User: A tryptophan stands on a helix of this phage tail protein, with another one turn along. How does a nanobody meet such a site?

The target is: MAKKKPDLRALALAPNAGFRSKTVTVPEWGDVTVTLREPSAEAWGHWQAMTLPKEGEEDTTLSIAEKTHRNIRGDVVLFIDVLRDENGDPVFTEDDIDTVADIYGPVHSRLLHQALELMASQADAEKK

The starting nanobody is: EVQLVESGGGLVQAGGSLRLSCVASGISIGLNAMAWYRQPPGNERDWVATIYAGFINYADSVKGRFTVSRDNAKNTLYLQMNSLEPEDTATYYCWDNRNYIWGQGTLVTVSS

Co-folded model of the target and the binder:
Amino acid sequence: MAKKKPDLRALALAPNAGFRSKTVTVPEWGDVTVTLREPSAEAWGHWQAMTLPKEGEEDTTLSIAEKTHRNIRGDVVLFIDVLRDENGDPVFTEDDIDTVADIYGPVHSRLLHQALELMASQADAEKK
Amino acid sequence: EVQLVESGGGLVQAGGSLRLSCVASGISIGLNAMAWYRQPPGNERDWVATIYAGFINYADSVKGRFTVSRDNAKNTLYLQMNSLEPEDTATYYCWDNRNYIWGQGTLVTVSS
């Protein structure tokens, strides 16, 4: 379908215009195609507040299970921010954090790391 | 099994520079979330900087003076500290968020 010239203002103001993304196929999910986007500043802030030791905190009081849950929940915060459908819309919301954390596994972690690699590519370009 | 070892601390005059290293063994630091913290004498451990993949964030007190980086080939995290001030005097610790471990720390003393 032939379209008129893109409205540059509308393209630049689109919610995801400031983010790099890539399309991946997920064999484990029946070959579904998803879009992975780099994480937002808001998601990173939430991740840091949730996962890193607070000032003065020693982690000797947390069990291995508690540390693991804390780490998984942080990754989920990033995962739900980066996982997009074909239209670039979120698949999950923050209300889904606990649900996603309960089933978070190697496939989810792989997808998150693929999204994080978009940031590494940008960092390499900036060093040049 | 998993260990972080900091080095590069020492005595330096105000305005000087130091580069701290954190060498990891038993893990690949790869894209792991890692951080630098510091504990001034007689005070609590304070966050300094975070790195996770391409995300880098700094405490306001060190922005523009400190730079975090890593070299995956050497499995090493770095903290380049420039324009050091006496207030930067502290034991500096490396933190690996994936494995929830601290290094032993390296002392930085900045004299006026």
């Amino acid at each position: 379908m032939a379209k008129k010239k893109p409205d540059l203002r509308a393209l630049a103001l689109a919610p995801n215009a400031g983010f790099r993304s890539k399309t991946v196929t997920v064999p484990e999910w029946g070959d579904v195609t998803v879009t992975l986007r780099e994480p937002s500043a808001e998601a990173w802030g939430h991740w840091q507040a949730m996962t890193l030791p607070k000032e003065g905190e020693e982690d000797t009081t947390l069990s291995i299970a508690e540390k693991t849950h804390r780490n998984i929940r942080g990754d989920v915060v990033l995962f739900i921010d980066v996982l997009r459908d074909e239209n670039g819309d979120p698949v999950f919301t923050e209300d889904d954090i606990d649900t996603v954390a309960d089933i978070y596994g190697p496939v989810h972690s792989r997808l998150l790391h693929q999204a994080l690699e978009l940031m590494a590519s940008q960092a390499d370009a900036e060093k040049k | 099994e998993v260990q972080l070892v900091e080095s590069g601390g020492g005595l330096v005059q105000a305005g000087g520079s130091l580069r701290l290293s954190c060498v990891a063994s038993g893990i690949s630091i790869g894209l792991n979330a890692m951080a630098w913290y510091r504990q001034p004498p007689g005070n609590e451990r304070d966050w300094v900087a975070t790195i996770y993949a391409g995300f880098i964030n700094y405490a306001d007190s060190v922005k523009g003076r400190f730079t975090v980086s890593r070299d995956n080939a050497k499995n090493t995290l770095y903290l380049q500290m420039n324009s050091l001030e006496p207030e930067d005097t502290a034991t500096y610790y490396c933190w690996d968020n994936r494995n929830y471990i601290w290094g032993q720390g390296t002392l930085v003393t900045v004299s006026s």

Advisor: Its CDR2 loop lies against those tryptophans, target Trp44 and Trp47, while CDR3 and the framework reach target Lys67, Asn71 and the loop around Pro53. Numbering is sequential along each chain, without an antibody scheme. All structures and binding effects here are a model's predictions, presumably sensible but not measured.

User: What does Ala33Met+Tyr100Pro do to the nanobody?

Advisor: Predicted affinity is far lower, and the mutant cannot be placed reliably. Ala33 in CDR1 originally touches target Trp47, while Tyr100 in CDR3 rests against target Lys67 and Asn71 and hydrogen-bonds to the Lys67 backbone. Either mutation could be responsible.

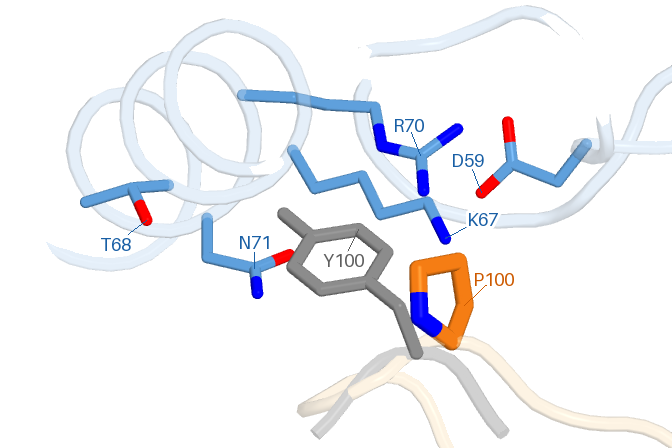
Tyr100Pro near target Lys67, Arg70 and Asn71, with the old side chain gray, the new one orange and the target blue. Here and below, any dashes link polar atoms that lie close in one sampled model; a bond that most other predictions lack is treated as absent in the text.

User: And Tyr100Asp alone?

Advisor: Computed binding drops sharply, again with no trustworthy placement. A short carboxylate probably cannot replace the ring's broad contact, even with target Lys67 nearby.

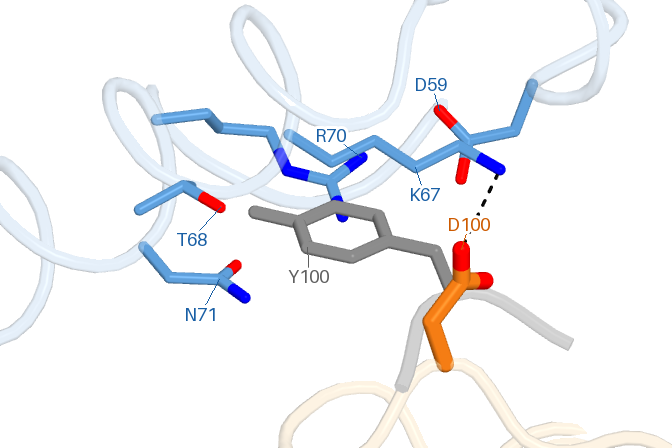
Tyr100Asp beside target Lys67, Arg70 and Asn71.

User: What about Phe55Gly in CDR2?

Advisor: It is predicted to be strongly deleterious. The model settles on no clear arrangement, but removing the side chain presumably uncovers target Trp44 and Trp47 and loosens the loop.

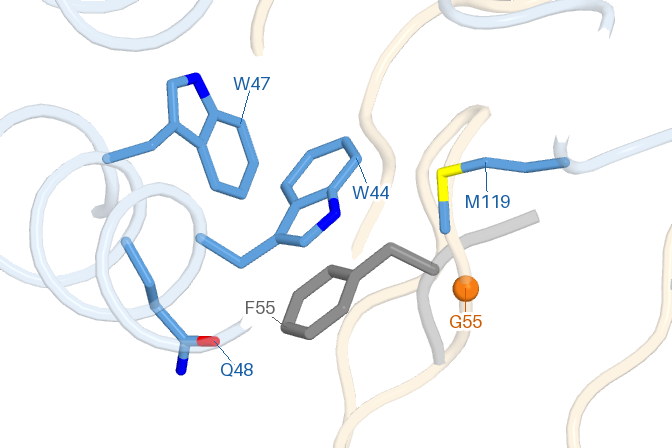
Phe55Gly, laid onto the earlier design's pose, with target Trp44 and Trp47.

User: How does Tyr52Trp fare?

Advisor: By the model it is much less likely to bind, and its position is uncertain. Tyr52 in CDR2 nestles among target Trp44, Trp47, Leu78 and Leu116 and hydrogen-bonds to Asp75. An indole may be too bulky there, and it lacks the hydroxyl.

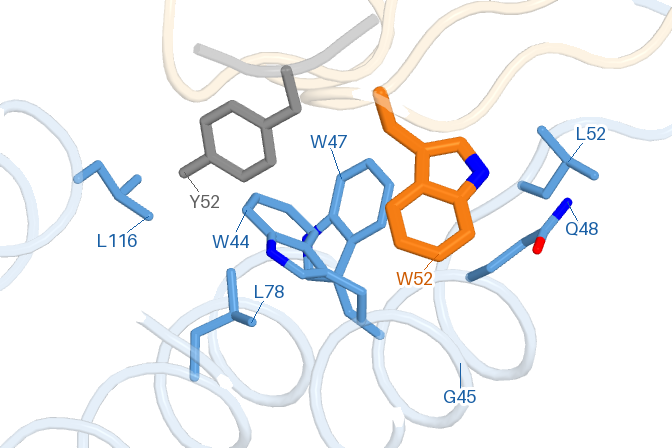
Tyr52Trp among target Trp44, Trp47, Leu78 and Leu116.

User: And Phe55Leu?

Advisor: This mutant is predicted to bind better and becomes the working design. Leucine keeps target Trp44, gives up Trp47 and reaches Pro39, Leu116 and Met119. Its branched shape seems to suit this hydrophobic patch better than a flat ring.

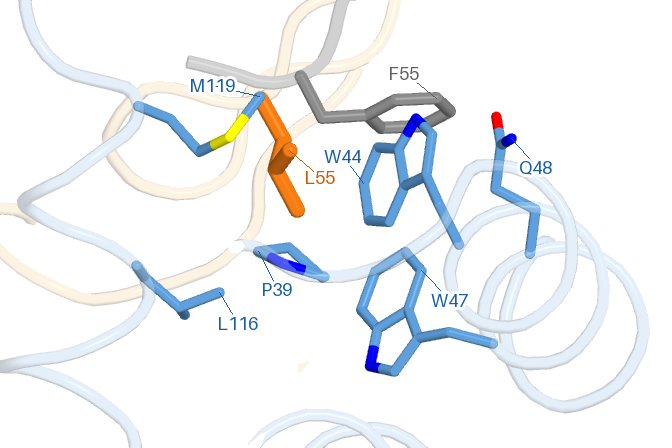
Phe55Leu with target Pro39, Trp44, Trp47, Leu116 and Met119.

User: What happens with Ala53Val+Ile56Lys, both in CDR2?

Advisor: Computed binding goes up, so both join the working design. Valine keeps alanine's contact with target Leu116 and adds Glu117. Lysine only grazes target Trp44, where isoleucine had no lasting contact. Binder Asn97 also gains a hydrogen bond to target Thr51. Neither mutation can be credited separately.

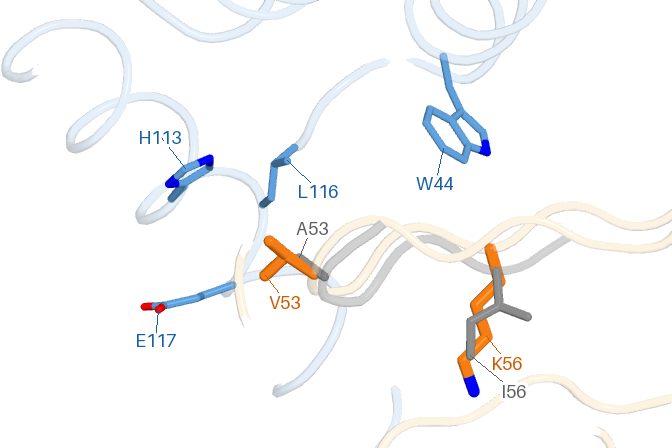
Ala53Val+Ile56Lys near target Trp44, Leu116 and Glu117.

User: Then Tyr52Val+Leu55Phe?

Advisor: Predicted affinity falls steeply. In the working design, Tyr52 also hydrogen-bonds to target His113. Valine retains the target tryptophans but loses Asp75, Leu78, His113 and Leu116, while phenylalanine moves off the hydrophobic patch to target Ala41 and Trp44. Both changes plausibly contribute.

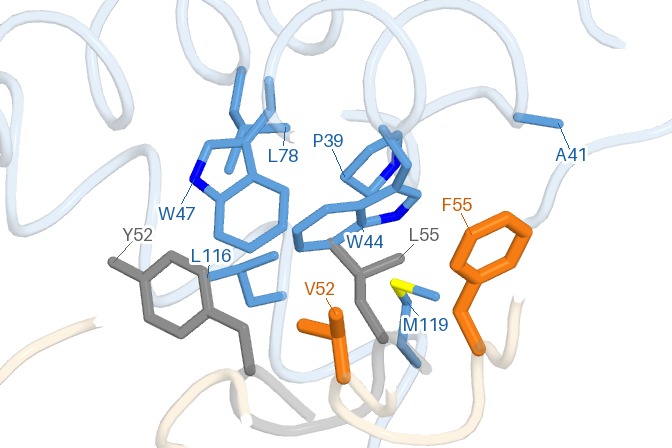
Tyr52Val+Leu55Phe with target Ala41, Trp44, Trp47, Leu78 and Leu116.

User: What does Asn57Ser do?

Advisor: It is predicted to be beneficial and enters the working design. This CDR2 position keeps its hydrogen bond to target Gln48 and gains one to Trp44, which asparagine only touched. The shorter side chain may bring its polar group into a better position.

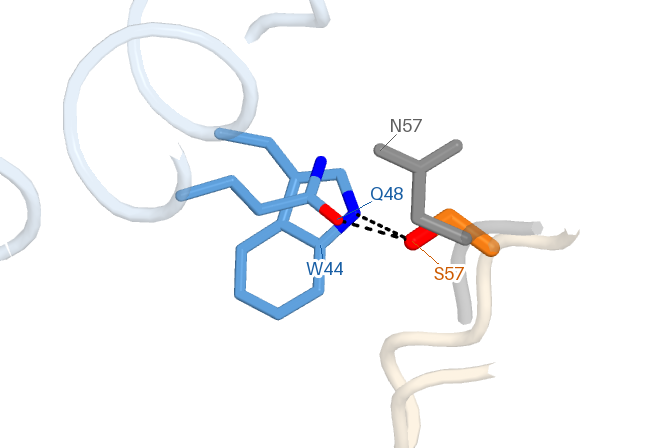
Asn57Ser beside target Trp44 and Gln48.

User: And Tyr52Phe+Gly54Asp?

Advisor: The pair is predicted to bind worse. Phenylalanine keeps most of the hydrophobic contacts but cannot hydrogen-bond to target Asp75 or His113. Aspartate trades glycine's backbone hydrogen bond with target Leu116 for contact with Met119 and Ala120. The missing hydroxyl is a plausible cause, though it is not isolated.

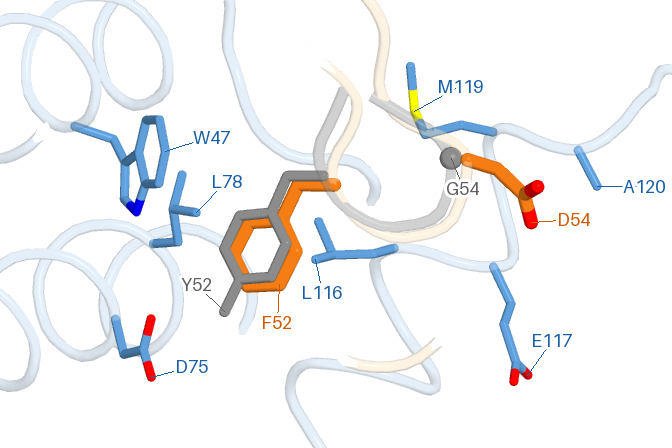
Tyr52Phe+Gly54Asp with target Asp75, Leu116, Met119 and Ala120.

User: What about Arg98Lys in CDR3?

Advisor: It is predicted to be neutral, so Arg98 stays. Both residues hydrogen-bond to target Asn71 through their backbone, which probably explains why the swap matters little.

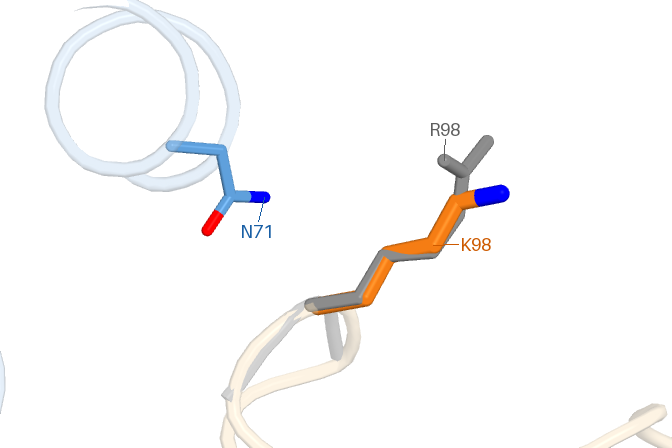
Arg98Lys next to target Asn71.

User: And Lys56Tyr?

Advisor: Computed binding holds about level, and Lys56 is kept. A glancing contact with target Trp44 becomes a backbone hydrogen bond, but binder Ser57 loses its bond to Trp44, and binder Gly54 its bond to target Leu116. These changes may cancel.

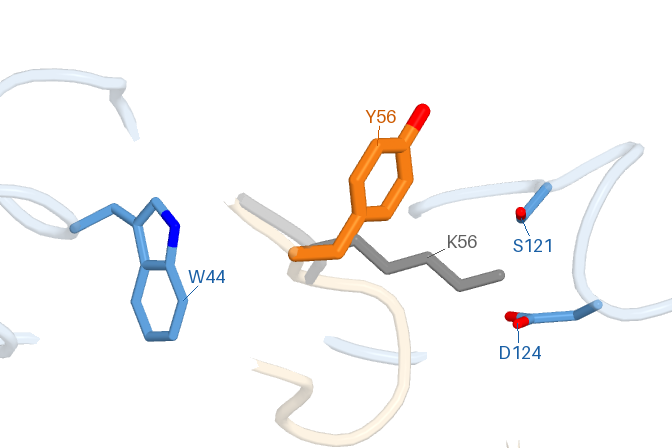
Lys56Tyr near target Trp44, Ser121 and Asp124.

User: How does Tyr100Trp compare?

Advisor: Predicted affinity is essentially unchanged, and the tyrosine remains. By now Tyr100 lies against target Pro53, Thr60, Leu62, Lys67 and Arg70. Tryptophan exchanges Thr60 for Glu57 and keeps the rest, suggesting that either large ring can cover this surface.

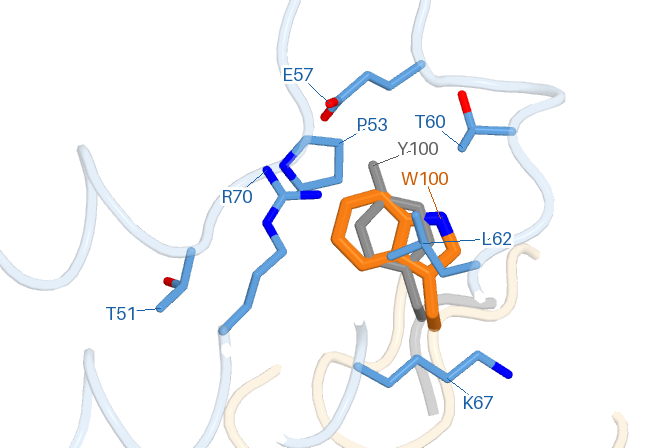
Tyr100Trp with target Pro53, Glu57, Thr60, Leu62, Lys67 and Arg70.

User: What comes of Gly54Trp+Asn99Ser?

Advisor: The model makes this mutant far less likely to bind. Tryptophan reaches target Glu117, Met119, Ala120 and Asp124 but loses the backbone bond to Leu116. In CDR3, serine only brushes target Lys67, to which the Asn99 backbone was hydrogen-bonded. The added contacts apparently do not compensate, and the blame cannot be divided.

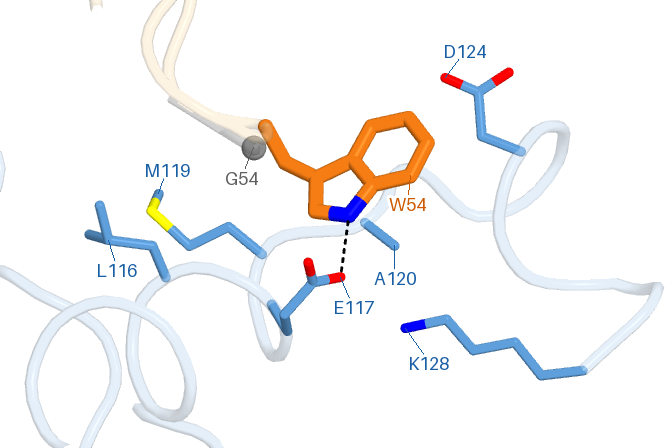
Gly54Trp near target Leu116, Glu117, Met119, Ala120 and Asp124.

User: And Tyr52Arg+Tyr100Leu?

Advisor: Computed binding goes down. Arginine forms a salt bridge with target Asp75 but loses Trp47, Leu78 and His113. Leucine keeps target Leu62, Lys67 and Arg70 while leaving Pro53 and Thr60. The charge pair seems insufficient to offset losing both rings.

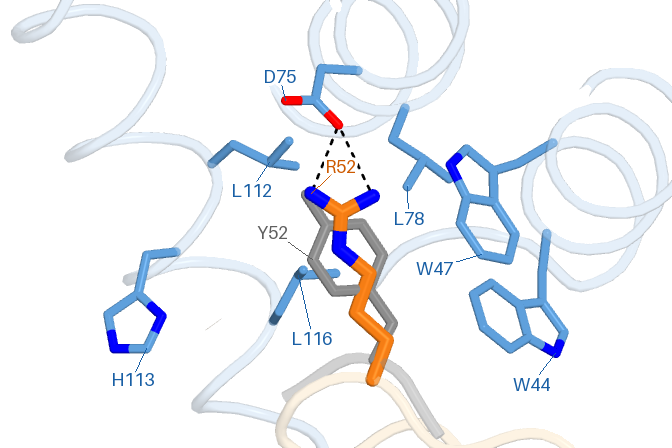
Tyr52Arg with target Trp44, Trp47, Asp75, Leu78 and His113.

User: What about Asn97His in CDR3?

Advisor: Predicted affinity is lower. Asn97 now hydrogen-bonds to target Arg70 and Asn71. Histidine keeps the Asn71 bond and touches target Trp47 and Thr51, but loses Arg70. A compact amide may fit these polar partners better.

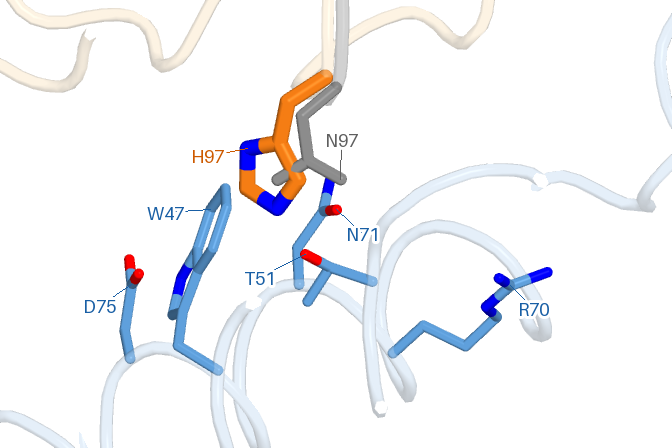
Asn97His among target Trp47, Thr51, Arg70 and Asn71.

User: And Leu55Lys?

Advisor: The model finds it about as likely to bind, so Leu55 stays. Lysine loses target Pro39 and Met119, still touches Trp44 and makes a backbone hydrogen bond with Leu116. Its long aliphatic stem may partly stand in for leucine.

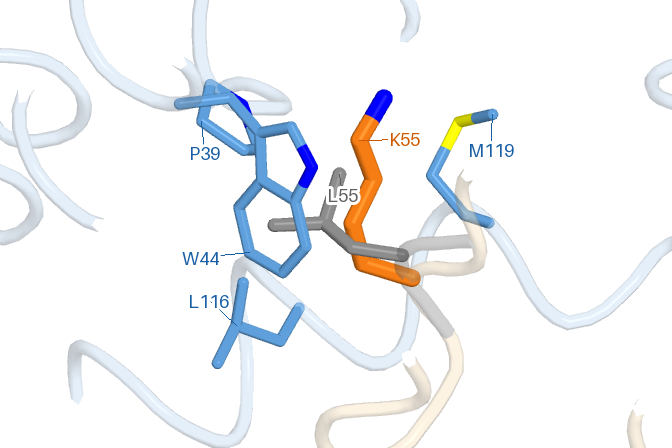
Leu55Lys with target Pro39, Trp44, Leu116 and Met119.

User: How about Asn97Tyr?

Advisor: It is predicted to bind much worse. The ring lies against target Trp47, Thr51 and Leu52, abandoning the bonds to Arg70 and Asn71. Framework Tyr37 also loses its bond to the target Pro53 backbone, so the bulk may disturb the surrounding interface.

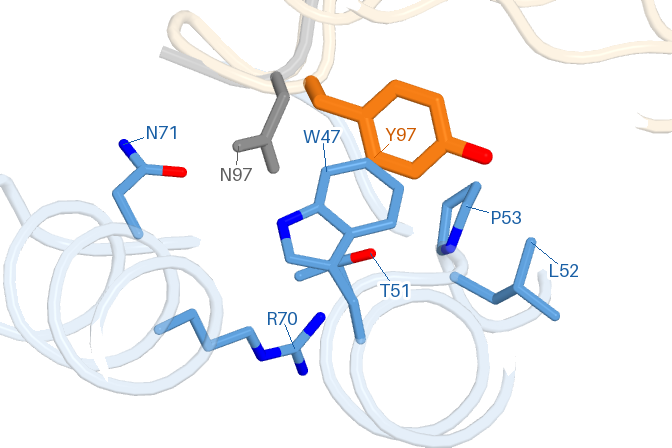
Asn97Tyr with target Trp47, Thr51, Leu52, Arg70 and Asn71.

User: And Gly54Asn?

Advisor: Computed binding barely moves, and glycine is retained. Asparagine gives up the bond to target Leu116 but hydrogen-bonds to the backbone of Glu117 and Met119, apparently an even trade.

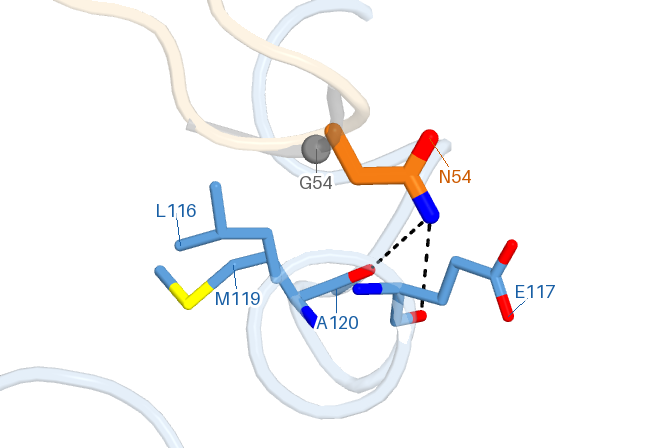
Gly54Asn beside target Leu116, Glu117 and Met119.

User: What does Tyr52Asn+Tyr100Glu do?

Advisor: It is predicted to be highly deleterious, and the model cannot locate the binder with confidence. Polar side chains replace the ring beside the target tryptophans and the ring over target Pro53 and Lys67. Either loss could account for it.

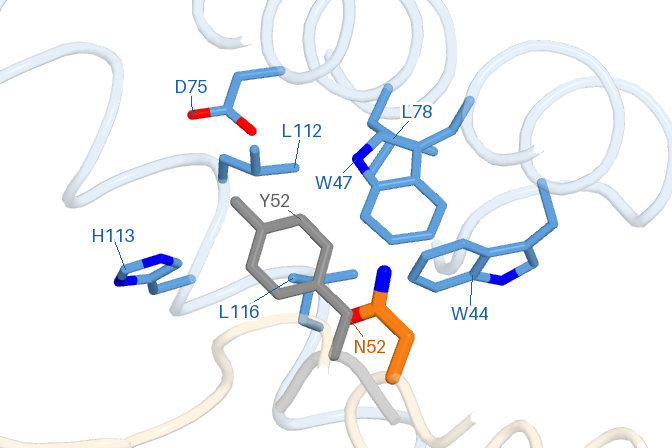
Tyr52Asn with target Trp44, Trp47, Asp75, Leu78 and Leu116.

User: Which design comes out best overall?

Advisor: The one carrying Ala53Val+Phe55Leu+Ile56Lys+Asn57Ser, all in CDR2. It is predicted to bind far better than the start, with a confidently modelled interface.

Its sequence is: EVQLVESGGGLVQAGGSLRLSCVASGISIGLNAMAWYRQPPGNERDWVATIYVGLKSYADSVKGRFTVSRDNAKNTLYLQMNSLEPEDTATYYCWDNRNYIWGQGTLVTVSS

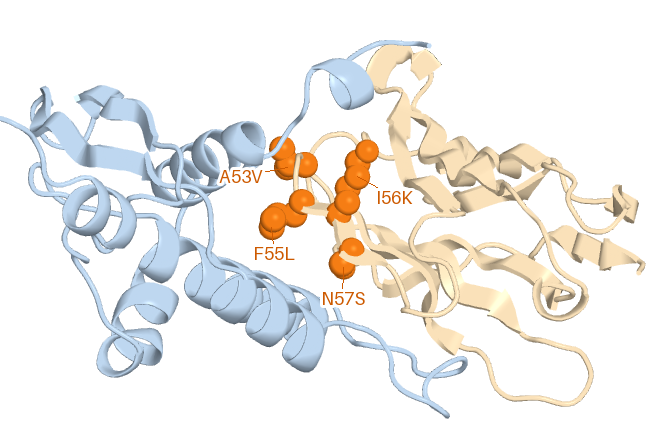
The final complex, with the target pale blue, the binder pale orange and side chains that differ from the start as orange spheres.

User: So what does this target want from a binder?

Advisor: The predictions favor tyrosine at binder position 52, with its ring among target Trp44, Trp47, Leu78 and Leu116 and its hydroxyl reaching Asp75 and His113. Nearby they favor leucine at 55, where lysine is also tolerated, and serine at 57 for target Trp44 and Gln48. Val53 and Lys56 are supported only as a pair, and 54 accepts glycine or asparagine.

In CDR3, they favor asparagine at 97 for target Arg70 and Asn71, and tyrosine or tryptophan at 100. Positions 98 and 99 bond through their backbone, while binder Tyr37, Trp95 and Trp102 surround target Pro53.

The predictions argue against replacing Tyr52, or placing glycine at 55, a ring at 97 or aspartate at 100. Extra contacts are a poor guide when they displace well-placed hydrogen bonds.